Binder design review: a Bacillaceae flavoprotein domain-containing protein

The target is a flavoprotein domain-containing protein from Bacillaceae.

Target sequence: MKDKKIVFGITGSIAAINVTNYIYELLSLYRVEVVLTKSASNFLNPNGLRPLADAVYTDAFDLSSNKVPHVNLVKDADHLVILPASANFLAKMANGVADDLLSLCVLNYSKPIFIGPSMNQTMWENKSTQRNVNSLKEDGHVFINTYASGFEASSGDTVLSEAALPSPNQLMYYLREQENSDLVNS

Starting binder sequence: MTERELILEIVQTADEIAKYGIEISLFSFNGQLTLAADREFREHFNIFKDVEGFEVKESGNVVLVIFDQSEESKERALEKARELLKRLQ

Predicted structure:
Amino acid sequence: MKDKKIVFGITGSIAAINVTNYIYELLSLYRVEVVLTKSASNFLNPNGLRPLADAVYTDAFDLSSNKVPHVNLVKDADHLVILPASANFLAKMANGVADDLLSLCVLNYSKPIFIGPSMNQTMWENKSTQRNVNSLKEDGHVFINTYASGFEASSGDTVLSEAALPSPNQLMYYLREQENSDLVNS
Amino acid sequence: MTERELILEIVQTADEIAKYGIEISLFSFNGQLTLAADREFREHFNIFKDVEGFEVKESGNVVLVIFDQSEESKERALEKARELLKRLQ
């Protein structure tokens, strides 16, 4: 029986096409509720995730709603994971911008958030991106970057990428390490 | 060799090791660097145990070596990764 819950946030990045691998792995230990940004829907159809995840939420938000879904979503979440996290979403997180369901969830979550950034190396190196990343680290959030090599066609060189996603197993390791730390500190 | 060139060399060595069926990833966590693989490959990670300052551990389904961001630690990690590759060849 699953006694722990993850809210899994998906933002707009080409890496979003592969999130089913993460959801499948996480479902082995967790109840998984997914939140997609509007931009994430450009890369995958949310309806394709509904048979897999325990719940799927999009950024459909209207005045007729009598619920505050972001409060209910994160109230009992043992983890909030943003993967892939675009440079744009990192900027919103770092600056307290809460203009969609996922960013409202972030603003209402008081525990460390696990962040899998996904962007090209030029965007990663941008001083604005690095300022936002450092700000989020100072707030206690956990970045789970993987280093990768890639071919740069324009130069013919192999180049380093610092903002590649971890594997599902690596993500699982970090979540479990946080849980062990929480038990010791409780 | 620059910091980024050292990290790229480690990643490229891991890519060569992967041709032998051992997927090794390099990532950063809490200001430290980590090389990780599936736990079934844990005996290959014994090569890292001799390095001062490196922490080799197993957790769940992974084996890890954790080291700091210093140039010396990156150079030692590269040396050991290259040694691992040689043993596979």

Every structure and binding effect described here is a computational prediction, not a measurement.

Trial 1. Under Val62Leu, the predicted affinity of the binder moves sharply upward. On binder strand 4, leucine meets the same target helix residues as valine, Asn169 and Tyr173, but its longer side chain probably fits them better. Binder Phe27 and Phe29 now reach Tyr173 too. Binder Leu26 gains a backbone hydrogen bond to target Thr146, while binder Ser28 loses its backbone pairing with target Asn145. This variant becomes the working design.

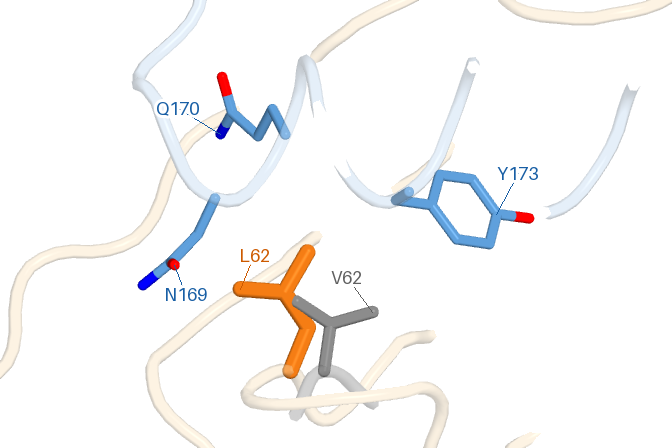
Val62Leu beside target Asn169, Gln170 and Tyr173, with the old side chain gray, the new one orange and target residues blue. These views use one predicted model apiece and draw its polar contacts as dashes; only those that persist from model to model count as bonds in the text.

Trial 2. Introduce Ala37Ser and Ser59Tyr and what you get is a decline in predicted binding. Position 37, on binder strand 2, has no stable target contact in either form. On strand 3, the tyrosine keeps serine's contact with target Tyr173 and adds Arg176, but binder Phe27 and Phe29 lose Tyr173. The bulky ring may disturb the packing there, though its effect is not isolated. Neither mutation is kept.

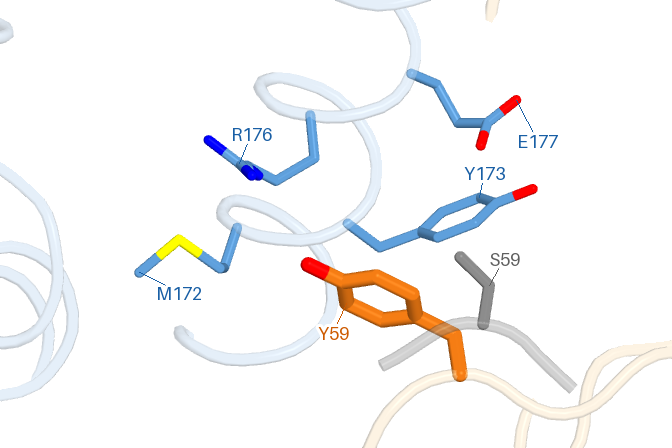
Ser59Tyr with target Met172, Tyr173, Arg176 and Glu177.

Trial 3. With Leu62Ala, the binder's modelled hold on the target loosens greatly. Alanine reaches neither target Asn169 nor Tyr173, and binder Phe27 and Phe29 also come away from Tyr173. A methyl group appears too small for the space that leucine fills, so Leu62 stays.

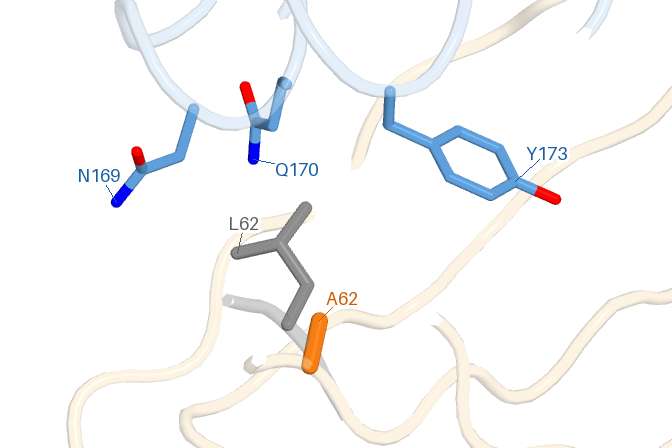
Leu62Ala with target Asn169, Gln170 and Tyr173.

Trial 4. Under Gln12His and Ser59Trp, computed affinity moves downward. On binder helix 1, histidine gives up glutamine's contact with target Thr158. Tryptophan spreads beyond target Tyr173 to Met172 and Arg176, while binder Phe27 loses Tyr173 and binder Leu8 loses target Val159. Either mutation could be responsible, and both are dropped.

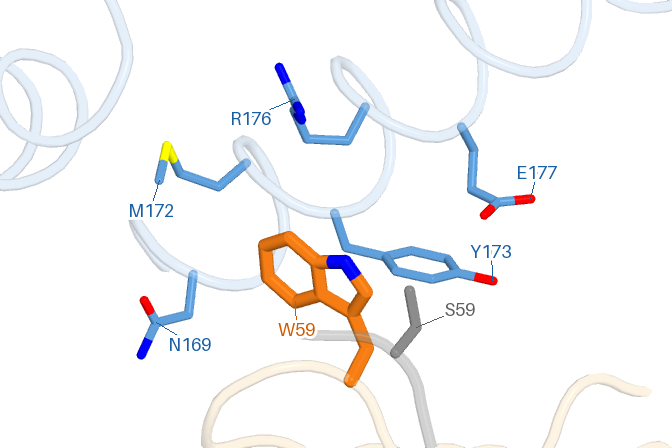
Ser59Trp with target Asn169, Met172, Tyr173, Arg176 and Glu177.

Trial 5. Introduce Leu26Tyr and the prediction is a decline in binding. On binder strand 1, tyrosine preserves the backbone hydrogen bonds to target Thr146 and Tyr147 and still lies against the Tyr147 residue. Binder Leu33, however, loses touch with Tyr147. Crowding by the larger ring is possible, but the contacts offer no clear explanation. The working design keeps Leu26.

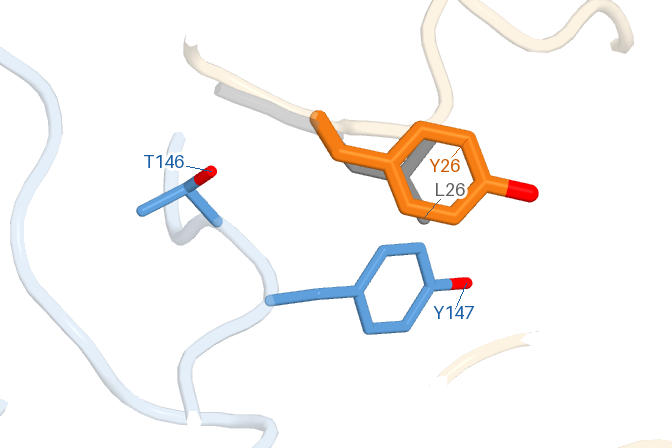
Leu26Tyr with target Thr146 and Tyr147.

Trial 6. With Phe29Trp, the predicted hold on the target is essentially unchanged. Both rings, at this site on binder strand 1, rest against target Val142, Tyr174 and Glu177. Tryptophan trades target Tyr173 for Phe114, apparently an even exchange. Phe29 is retained.

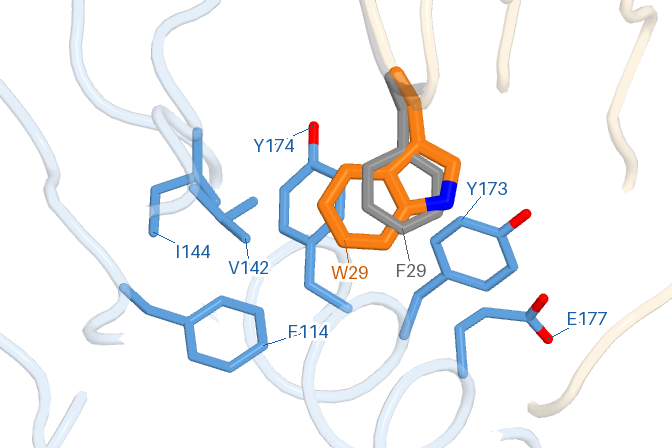
Phe29Trp with target Phe114, Val142, Ile144, Tyr173, Tyr174 and Glu177.

Trial 7. Under Ile66Arg, the binder's expected affinity moves upward. Isoleucine on binder strand 4 only grazes target Tyr173, whereas arginine forms a hydrogen bond to it. A long side chain with a polar tip plausibly suits this distance better, even though binder Leu33 loses its contact with target Tyr147. Arg66 joins the working design.

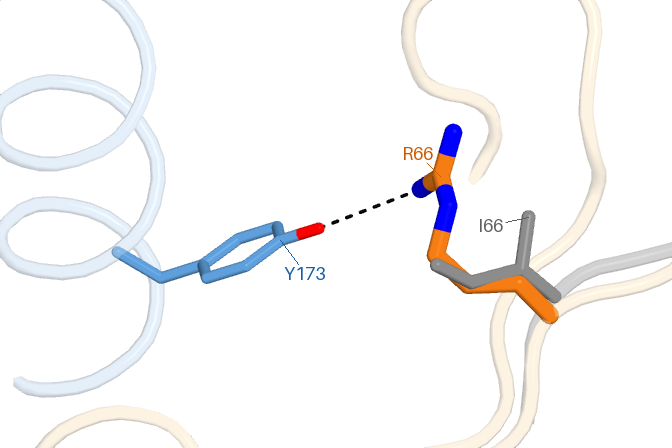
Ile66Arg with target Tyr173.

Trial 8. Introduce Ile7Val and Leu62Ser and what you get is a steep decline in predicted binding. Valine on binder helix 1 keeps isoleucine's partners, target Tyr147 and Leu160. Serine merely brushes target Asn169, where leucine in the working design lies against Asn169, Gln170 and Tyr173. Given trial 3, lost bulk at position 62 is the likelier cause. Neither mutation is carried forward.

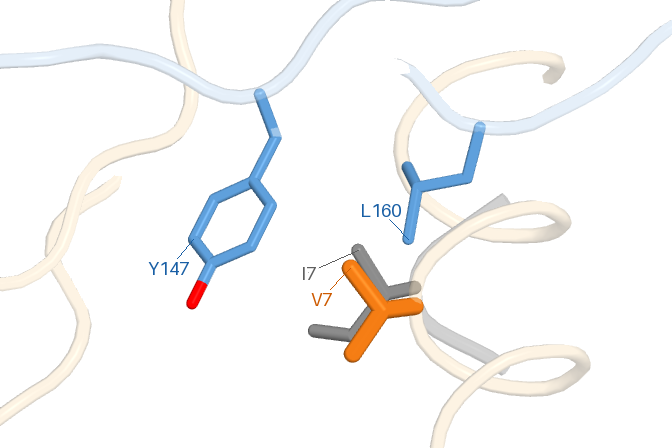
Ile7Val with target Tyr147 and Leu160.

Trial 9. With Lys57Asp and Asn61His, the computed hold loosens markedly. Lysine on binder strand 3 lightly touches target Tyr173 and Glu177; aspartate keeps only the first, and its charge may be unwelcome near the glutamate. In a binder loop, histidine settles on Tyr173, where asparagine skims target Glu25 and Asn169. The binder seems to shift: its Asp38 hydrogen-bonds to target Ser167 and its Arg39 pairs with Glu25, while its Leu62 leaves Asn169 and Gln170 and its Phe29 leaves Tyr173. Both mutations are set aside.

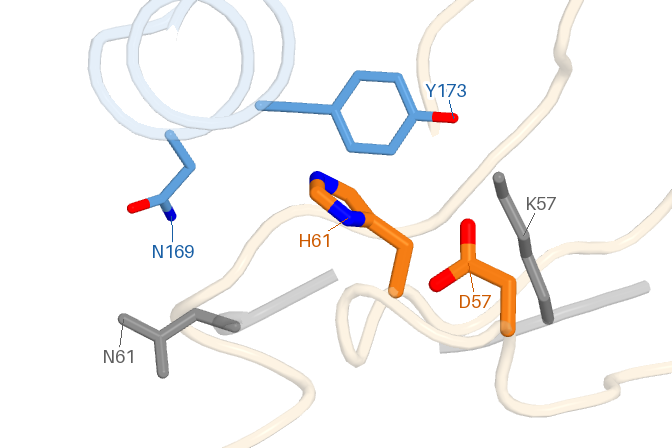
Asn61His and Lys57Asp with target Asn169 and Tyr173, the old binder overlaid on the new pose.

Trial 10. Under Leu64Val, predicted affinity hardly moves. The shorter side chain on binder strand 4 still reaches target Tyr173, which suggests some tolerance of size here. New hydrogen bonds, from the backbone of binder Ser28 to target Tyr174 and from binder Ser59 to target Glu177, bring no evident net benefit. Leu64 stays.

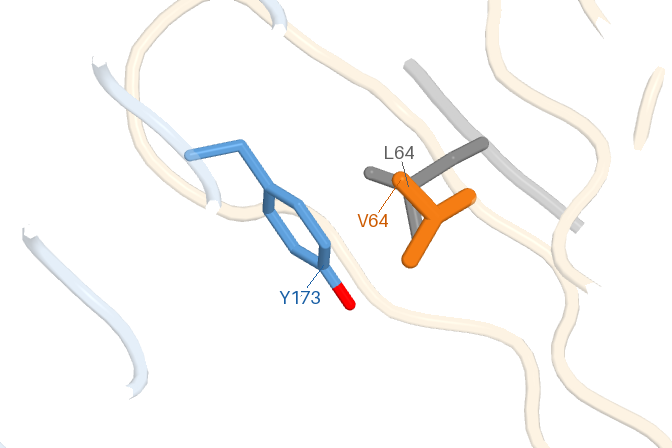
Leu64Val with target Tyr173.

Trial 11. Introduce Ser25Glu and modelled binding declines. Serine on binder strand 1 hydrogen-bonds to target Gln170. Glutamate still touches Gln170 but bonds instead to the backbone and side chain of target Ser167, and binder Leu62 loses its Gln170 contact. The site seems to prefer a small neutral group to a longer charged one, and Ser25 is kept.

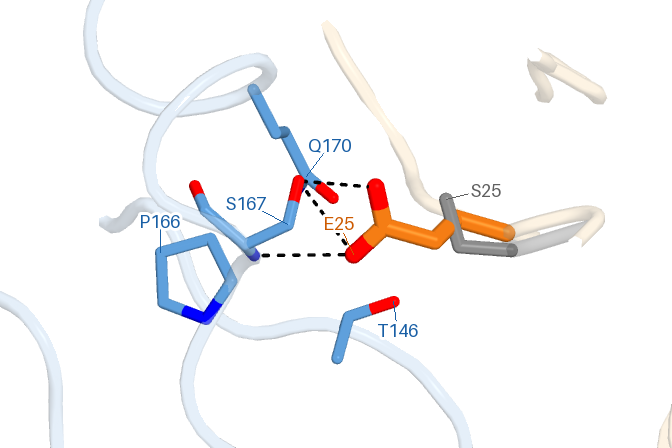
Ser25Glu with target Thr146, Pro166, Ser167 and Gln170.

Trial 12. With Arg4Lys and Gln12Leu, the binder's predicted hold tightens. Both sit on binder helix 1. Like arginine, lysine forms salt bridges with target Glu125 and Glu162 and leans on Leu160. Leucine replaces glutamine's contact with target Thr158 with glancing ones to Ser149 and Thr158. These contacts do not explain the gain, and neither mutation can be credited alone. Both enter the working design.

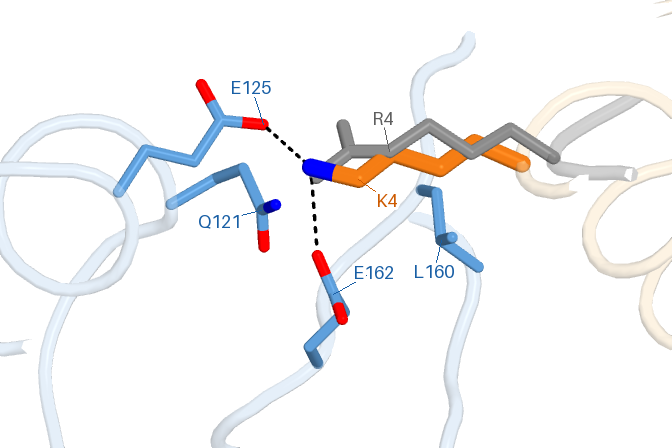
Arg4Lys with target Gln121, Glu125, Leu160 and Glu162.

Trial 13. Under Leu8Val and Val11Thr, computed affinity falls a long way. On binder helix 1, the shorter Val8 keeps target Leu160 but loses Val159. Val11 covers target Tyr147, Ala148 and Ser149; threonine keeps Tyr147, loses Ala148 and hydrogen-bonds to Ser149, while binder Asp15 loses its own bond to that serine. Thinner nonpolar packing is a plausible cause, although binder Leu12 now sits more firmly on target Ser149 and Thr158. The pair is discarded.

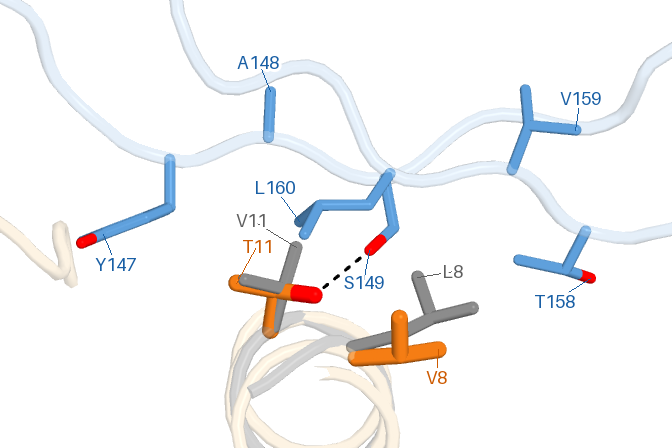
Val11Thr and Leu8Val with target Tyr147, Ala148, Ser149, Thr158, Val159 and Leu160.

Trial 14. Introduce Leu12Gln and Leu62Thr and what you get is a large decline in expected binding. Glutamine regains its contact with target Thr158. Threonine loses leucine's contacts with target Asn169 and Tyr173, and binder Phe27 and Phe29 lose Tyr173 as well. The resemblance to trial 3 points to position 62, though the reversal at position 12 may contribute. Both leucines stay.

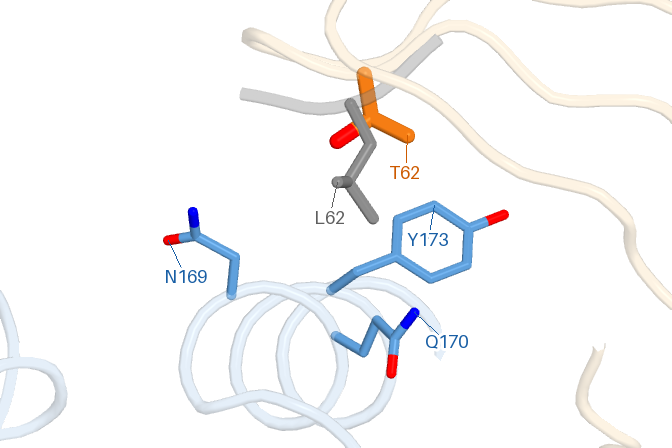
Leu62Thr with target Asn169, Gln170 and Tyr173.

Trial 15. With Ser59Tyr and Leu62Val, the modelled hold loosens considerably. Tyrosine extends past target Tyr173 to hydrogen-bond with Asn180 and the backbone of Arg176, and valine still touches target Asn169 and Tyr173. The contacts alone do not account for the loss, but it agrees with trial 1, where leucine outperforms valine. The working design is unchanged.

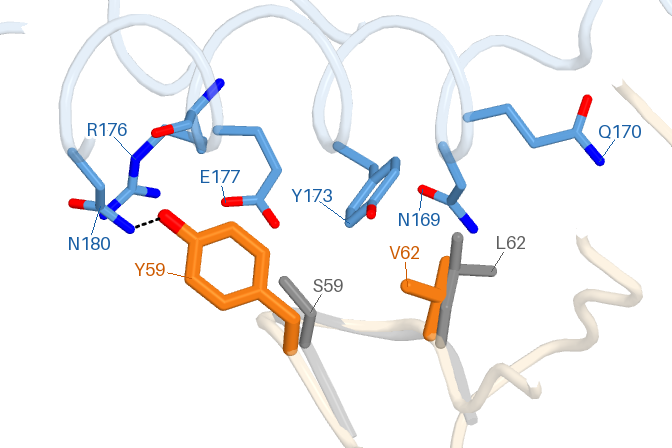
Ser59Tyr and Leu62Val with target Asn169, Gln170, Tyr173, Arg176, Glu177 and Asn180.

Trial 16. Under Lys4His and Ser59Trp, predicted affinity moves steeply downward. Histidine, shorter than lysine and mostly uncharged, stays against target Leu160 but replaces the salt bridges to Glu125 and Glu162 with a hydrogen bond to Glu162. Tryptophan again covers target Met172, Tyr173 and Arg176, and binder Leu62 loses Tyr173. Lost charge pairing and crowding may both contribute. Neither mutation is kept.

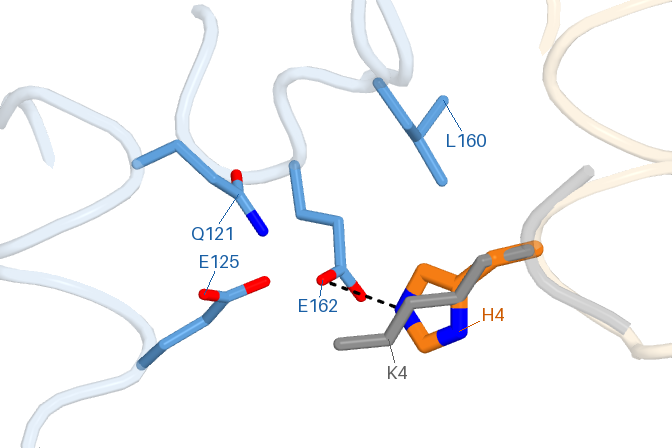
Lys4His with target Gln121, Glu125, Leu160 and Glu162.

The best design overall is that of trial 12, which differs from the start by Arg4Lys, Gln12Leu, Val62Leu and Ile66Arg. It is predicted to bind far better than the starting binder, and its interface is modelled with confidence.

Final binder sequence: MTEKELILEIVLTADEIAKYGIEISLFSFNGQLTLAADREFREHFNIFKDVEGFEVKESGNLVLVRFDQSEESKERALEKARELLKRLQ

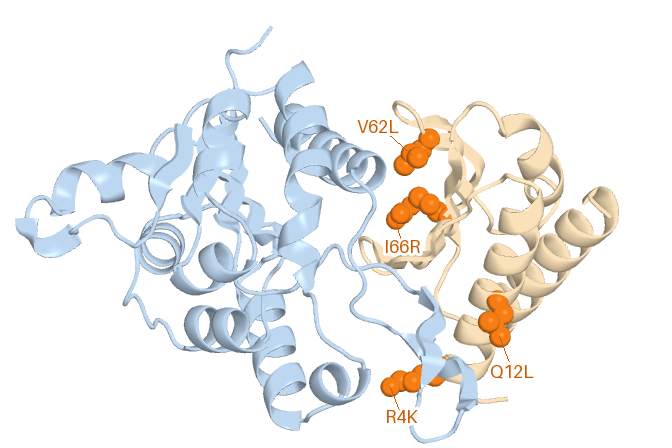
The whole final complex, with the target pale blue, the binder pale orange and side chains that differ from the start as orange spheres.

The predictions favor a binder that surrounds target Tyr173 with nonpolar side chains, here Phe27, Phe29, Leu62 and Leu64. Leucine at binder position 62 is the clearest preference, since every variant with valine, threonine, serine or alanine there fares far worse. Position 29 accepts either large aromatic tried, and position 64 either leucine or valine. Arginine is favored over isoleucine at 66, although its hydrogen bond to Tyr173 is not among the final model's steady contacts.

Elsewhere, the favored designs pair the backbone of binder Leu26 with target Tyr147 and offer a small hydroxyl, Ser25, to target Gln170. Binder helix 1 lays aliphatic Ile7, Leu8 and Val11 across target Tyr147 to Ser149, Val159 and Leu160, with its Asp15 bonded to Ser149 and a positive charge at position 4 facing target Glu125 and Glu162. Lys4 and Leu12 are supported only as a pair.

The predictions argue against tyrosine at binder position 26 and glutamate at 25. On the evidence of paired mutations only, they also disfavor large aromatics at 59, histidine at 4, Leu8Val with Val11Thr, and Lys57Asp with Asn61His. Above all, they favor preserving the packing around target Tyr173 over adding contacts at its rim.